A valine set in a short, acidic helix is the most distinctive residue of this site on the DUF3263 domain-containing protein from Rhodococcus sp. 4CII. The starting design, a 75-residue helical minibinder, lay against that helix and the adjoining loops.

Target sequence: MDMSRVDGFDSSMLEFARRWLPFGGPRAGDILVEFGMTVTQYELRLLALIDSTDSRTMPEADRAKLRAQLVERDSNRRPHLAQP

Starting binder sequence: SSEEEDERDRRELDELMSRLARVVESEELTAEEKRRKLEELEERAAELLERARDPEIRRKLRKLMRHARRYREEL

Backbone model:
């Protein structure tokens, strides 16, 4: 197993991301409390982690869903429809 | 009842978490305004921690206070 690419913190982050996947991703407050990161920091780090993570650590179906969700959230903003 | 108190504490925790995110991610607040709001958040979180009984709520409160302090000190 390639342990050099996934440590305890990264593993926790991946698990957290997968838990929130059915809900469209975690809220900013949840991210800050759990990891001390802004949404932007979290999403950039998570995307890099997904790209570098061995498929044995994360099922390909979850990886694909997470990547799609991250790309959509980052690039598909609707300022005129901003709702909390 | 203790369930009603935990629900109230959960609602207050959620409000504090939401407010923390708004302060940290704001592009409109100055560093001084952020520092004041973070100090207020830490104070309110400490007050809730004094009375909250649910271990998960207490854990999240301690994390919230730690991150708010860290962010404030890095401003």

That valine, V33, was surrounded by the binder's M17 from helix 1 and K60, K63, L64 and H67 from helix 3. All structures and binding changes described here are computational predictions, not experimental observations. Each mutant was made from, and compared with, the best binder at that point, called the template.

## A21M + H67L + R70E

A21M + H67L + R70E ranked lower than the starting design. On helix 1, A21 had rested against the target's A28. On helix 3, H67 had hydrogen-bonded to the backbone of the target's L32 and V33, and R70 to that of G36. Neither leucine nor glutamate can donate such bonds from its side chain. The mutant could not be placed reliably, and the three effects could not be separated.

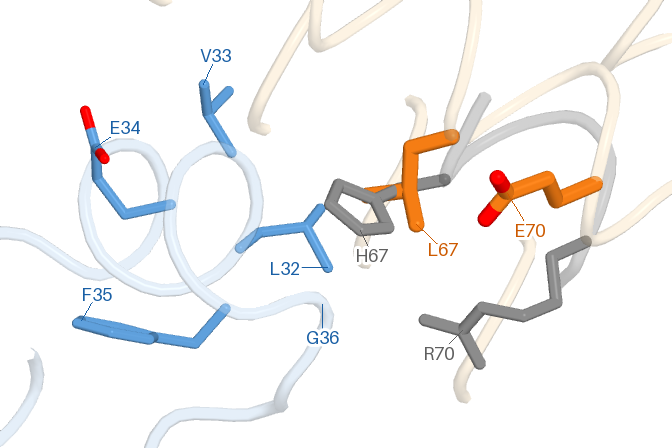
H67L and R70E beside the target's L32 to G36, with old side chains gray, new ones orange and target residues blue. Here and below, any dashes link polar atoms that lie close in one sampled model; the text follows the consensus of the predictions, so the two can differ.

## D14L

D14L reduced predicted binding. D14, on helix 1, had made no consistent contact with the target, and the leucine mutant had no dependable bound structure, so the contacts do not explain the drop.

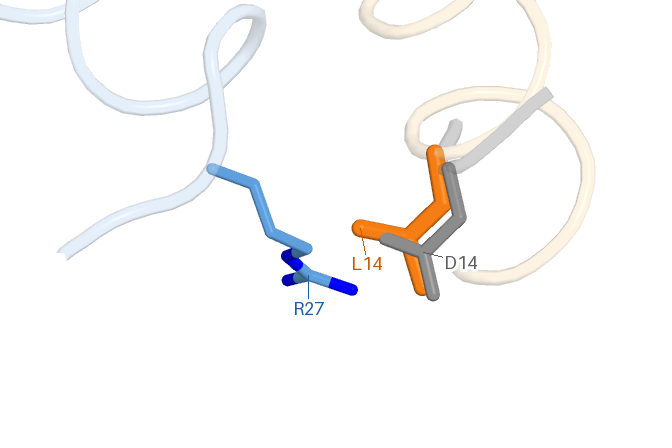
D14L with the target's R27.

## H67K

With H67K, the binder was less likely to bind, by the model. Histidine had touched the target's V33 and G36 while hydrogen-bonding to the L32 and V33 backbone. Lysine can also donate hydrogen bonds, but the mutant's position on the target was uncertain. A long, flexible donor may suit this stretch of backbone less well than a compact one.

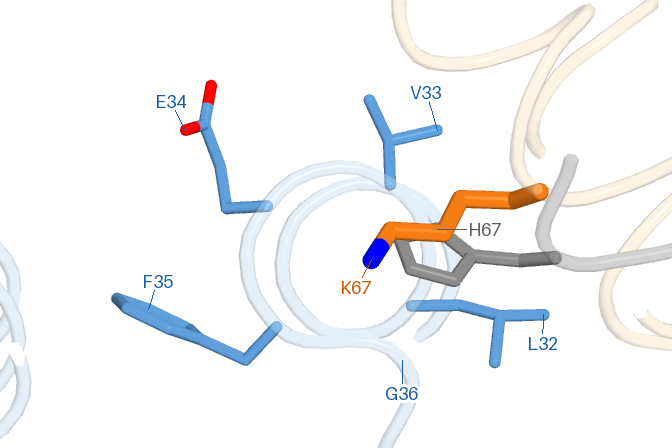
H67K with the target's L32 to G36.

## M17I + A21F

M17I + A21F ranked lower. M17 had stretched across the target's G29, D30 and V33, with A21 one turn along helix 1, against A28. No trustworthy complex emerged. The shorter, branched isoleucine may have covered less surface, or the phenyl ring may have lacked room.

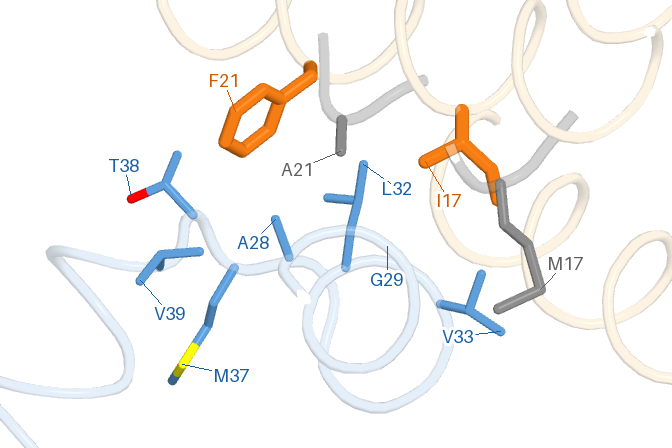
M17I and A21F with target residues including A28, G29, L32 and V33.

## L20F

L20F was predicted to strengthen binding and became the template. Both the old leucine and the new phenylalanine reached from helix 1 to the target's L32. With the partner unchanged, the benefit plausibly came from a broader ring covering that hydrophobic side chain more fully.

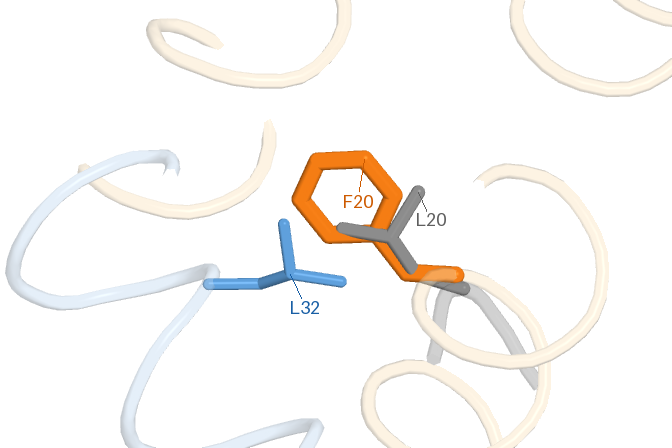
L20F with the target's L32.

## M17K + H67N

M17K + H67N improved predicted binding, and both substitutions were kept. K17 preserved methionine's contacts with the target's G29, D30 and V33 and added a salt bridge to D30, although it also came near the positive R27. Lysine can do both jobs because its charge sits at the end of a hydrocarbon stem.

In the template, H67 had hydrogen-bonded to the target's V33 backbone and touched F35 and G36. N67 gave up F35 but bonded to the backbone of both L32 and V33, as suits a short amide donor. Neither substitution was tested alone, so the credit belongs to the pair.

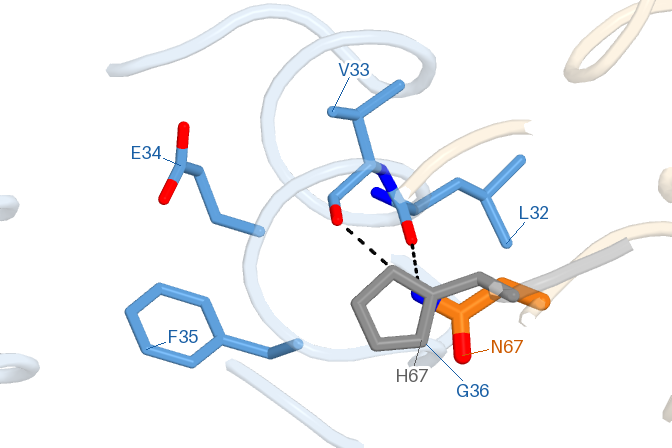
H67N with the target's L32 to G36.

## A21L + R59M + K60L

A21L + R59M + K60L ranked far lower. L21 reached the target's L32 as well as A28, but on helix 3, M59 lost arginine's salt bridge to E34, and L60 only grazed V33 and E34 where lysine had rested on V33. The binder's K63 shifted its nonpolar contact from V33 to E34. Also lost were N67's hydrogen bond to the target's L32 and a salt bridge the template had between binder D14 and target R27. The added hydrophobic contact apparently could not make up for these losses.

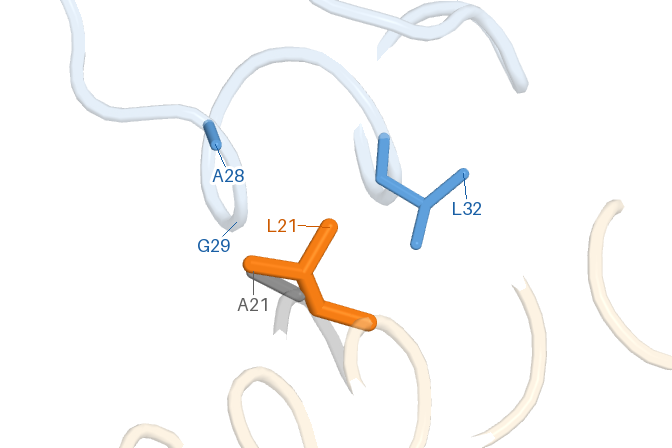
A21L with the target's A28, G29 and L32.

## E25M

E25M sharply reduced predicted binding and left the binding position unresolved. In the starting design, E25 on helix 1 had hydrogen-bonded to the backbone of the target's V39, but in this template it merely brushed A28 and V39. So light a contact does not account for so large a loss.

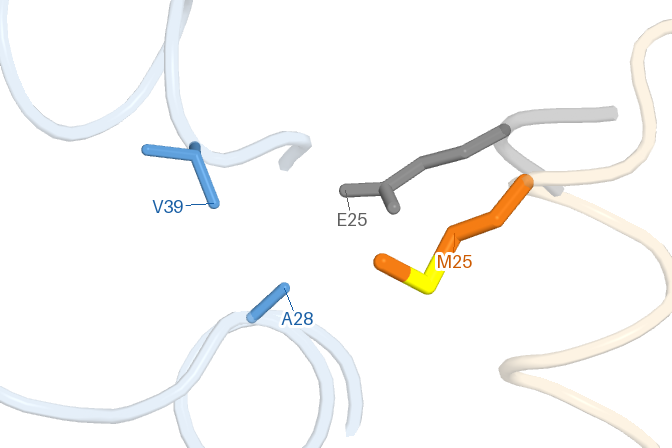
E25M with the target's A28 and V39.

## E25R

E25R made the binder much less likely to bind, by the model. The faint contacts with the target's A28 and V39 again gave way to an uncertain complex. Since both a neutral and a positive replacement fared badly, the carboxylate itself may matter, perhaps as an occasional partner for backbone NH groups.

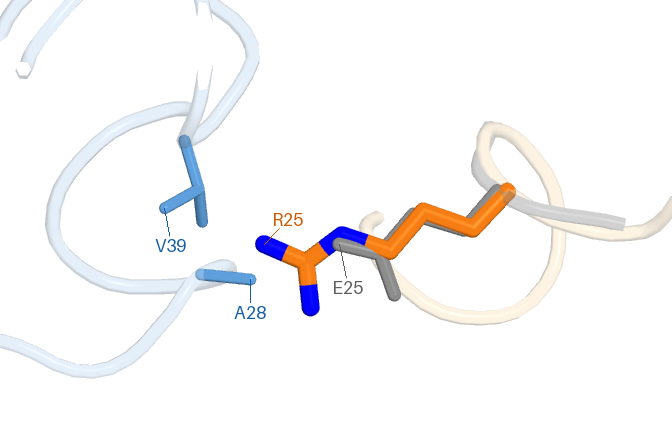
E25R, overlaid on the earlier design's pose, with the target's A28 and V39.

## K60Q

K60Q ranked higher and was carried forward. Glutamine kept lysine's contact with the target's V33, while the binder's K63, a turn further along helix 3, came to lie against E34 and hydrogen-bond to its backbone. Removing a nearby positive charge may have let K63 settle more closely.

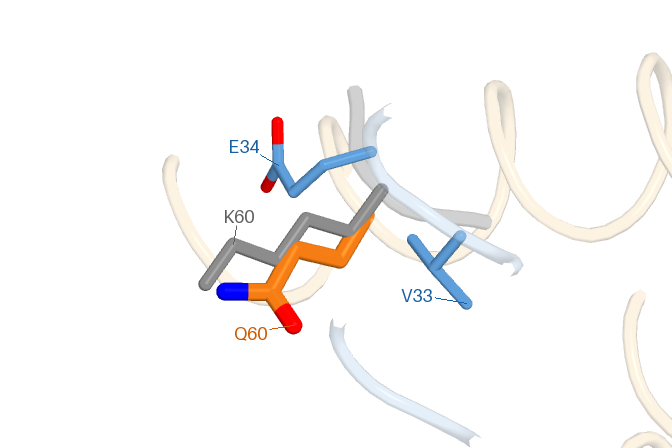
K60Q with the target's V33 and E34.

## K17H + V24M

K17H + V24M was predicted to weaken binding greatly. H17 touched only the target's V33, giving up G29 and the D30 salt bridge, and M24 met G36 and M37 in place of valine's partner, L32. The whole binder shifted. F20 and N67 gained contacts around the target's E34 to G36, but A21 left A28 and R59 lost its salt bridge to E34. Either substitution could have displaced helix 1.

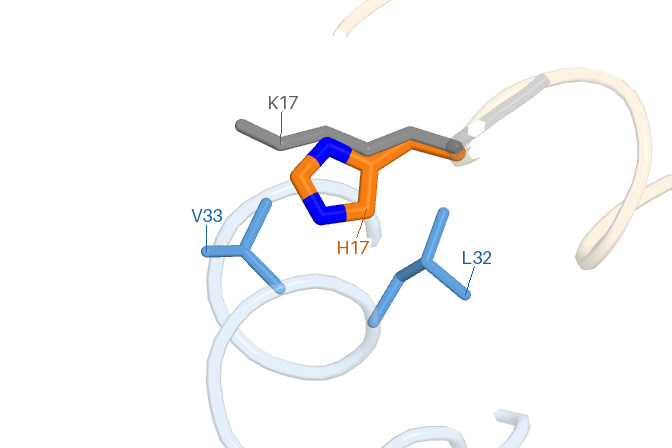
K17H with the target's L32 and V33, the old binder superimposed on the new pose.

## A21K

A21K ranked much lower, with no reliable placement on the target. Alanine had sat directly against the target's A28, and two methyl groups in contact leave little spare room. Crowding is the likeliest reading, and it fits the earlier mutants with methionine, phenylalanine or leucine here, although those carried other substitutions too.

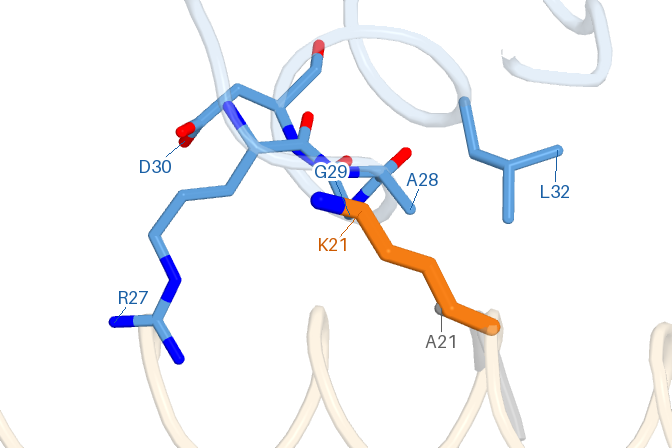
A21K, superimposed on the earlier design's pose, with the target's R27 to D30 and L32.

## S18D

S18D left predicted binding essentially unchanged and was not kept. Neither serine nor aspartate at this helix 1 position made lasting contact with the target, so the added charge seems to have found no steady partner.

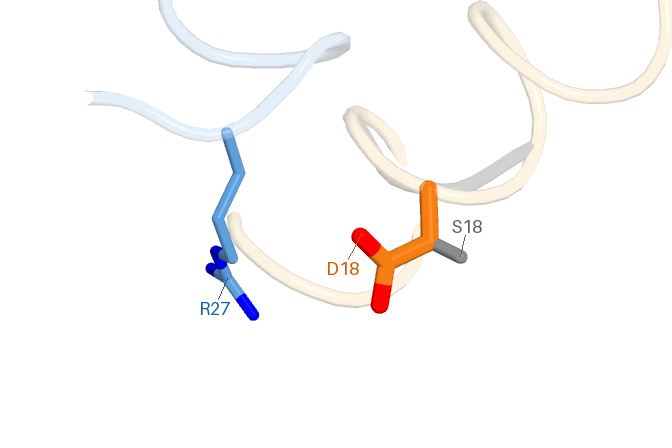
S18D with the target's R27.

## K17R + V24E + K63R

For K17R + V24E + K63R, predicted binding fell steeply, and the bound arrangement was unclear. The two lysines had formed salt bridges to the target's D30 and E34, and V24 had lain against L32. Arginine keeps the charge but has a bulkier tip, while glutamate would bring a charge to a hydrophobic contact. The latter is a plausible cause, though it was not isolated.

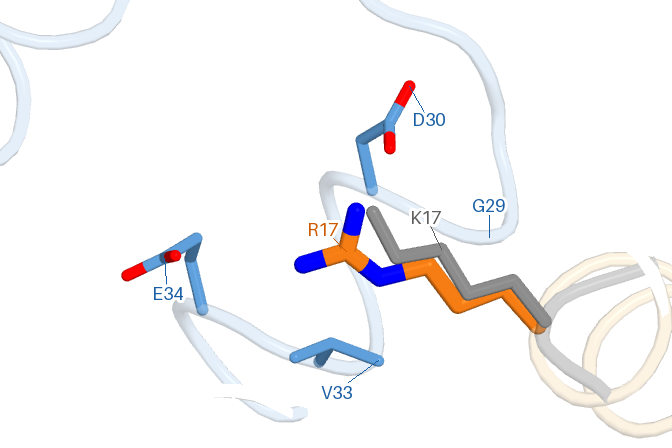
K17R, overlaid on the earlier design's pose, with the target's G29, D30, V33 and E34.

## E40A + R44Q + K63L

E40A + R44Q + K63L ranked about level with the template, which stayed in place. Binder positions 40 and 44, on helix 2, had no regular target contact before or after. L63 still touched the target's V33 but lost lysine's contacts with E34, including the salt bridge and backbone hydrogen bond. Those polar interactions appeared dispensable, at least in this combination.

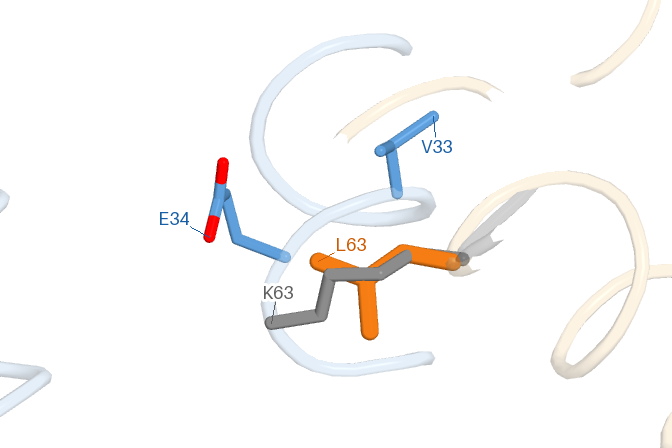
K63L with the target's V33 and E34.

## D9S + L38Y + K63L

D9S + L38Y + K63L was more likely to bind, by the model, and became the template. Binder positions 9, on helix 1, and 38, on helix 2, stayed clear of the target. This time L63 lay against both V33 and E34, and the binder's Y71 gained contact with the target's G36, including a backbone hydrogen bond. K63L had brought no gain in the previous combination, so the distant substitutions may have helped, perhaps by adjusting how the helices sat.

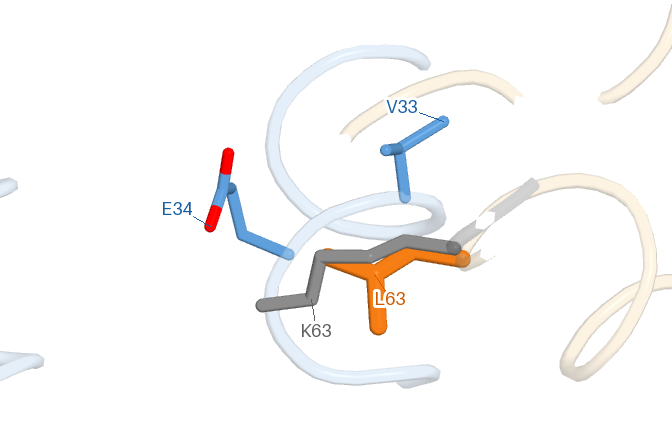
K63L with the target's V33 and E34.

## D14N + S18D

Predicted binding was about the same with D14N + S18D, and the pair was not adopted. N14 lost aspartate's salt bridge to the target's R27, while D18 formed one from the next turn of helix 1. The exchange suggests that an acid at either position can serve this arginine.

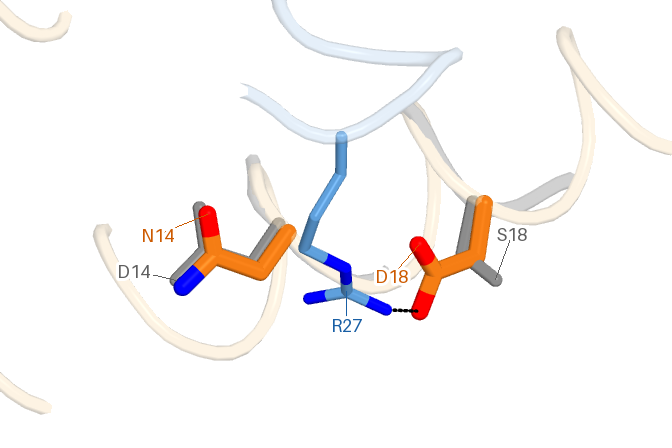
D14N and S18D with the target's R27.

## S18D + E39R + R51K

S18D + E39R + R51K ranked much the same as the template and was set aside. With D14 still present, D18 made only glancing contact with the target's R27. Binder positions 39 and 51, on helix 2, remained out of steady contact. A second acid near R27 seemed to add little.

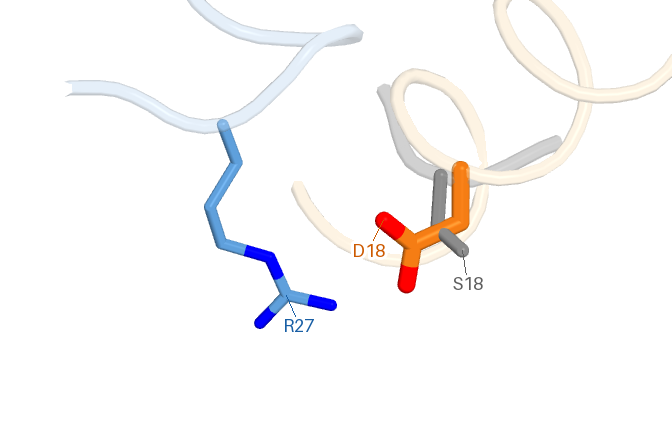
S18D with the target's R27.

## What the predictions favor

The best design carried D9S + M17K + L20F + L38Y + K60Q + K63L + H67N. It ranked far higher than the starting design, and its interface was predicted with confidence.

Final binder sequence: SSEEEDERSRRELDELKSRFARVVESEELTAEEKRRKYEELEERAAELLERARDPEIRRQLRLLMRNARRYREEL

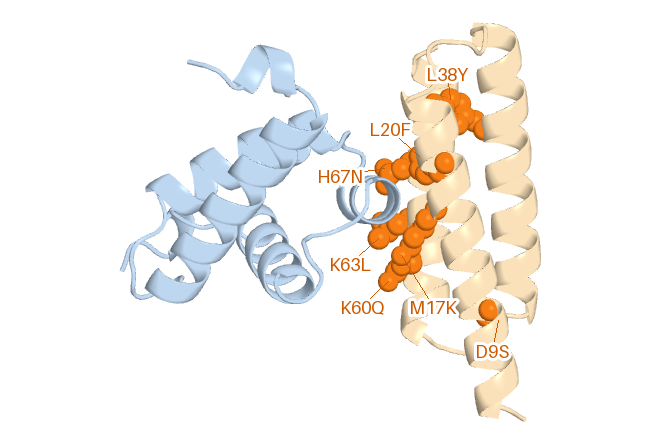
The final complex, with the target pale blue, the binder pale orange and side chains that differ from the start as orange spheres.

The predictions favor close nonpolar cover for the target's L32 and V33. In the binder, F20, V24 and Y71 covered L32, while Q60, L63, L64 and the stem of K17 enclosed V33. The target's backbone from L32 to G36 suited neutral hydrogen-bond donors, namely the compact N67 and the tyrosine at 71. Around this core, the favored arrangement paired opposite charges: binder K17 with target D30, R59 with E34, and an acid at 14 or 18 with R27.

The predictions argue against enlarging the binder's A21, replacing E25, or putting leucine at 14 or lysine at 67. More tentatively, since these were tested only in combinations, they discourage a long or charged side chain at 24 and the loss of the positive charges at 17 and 59.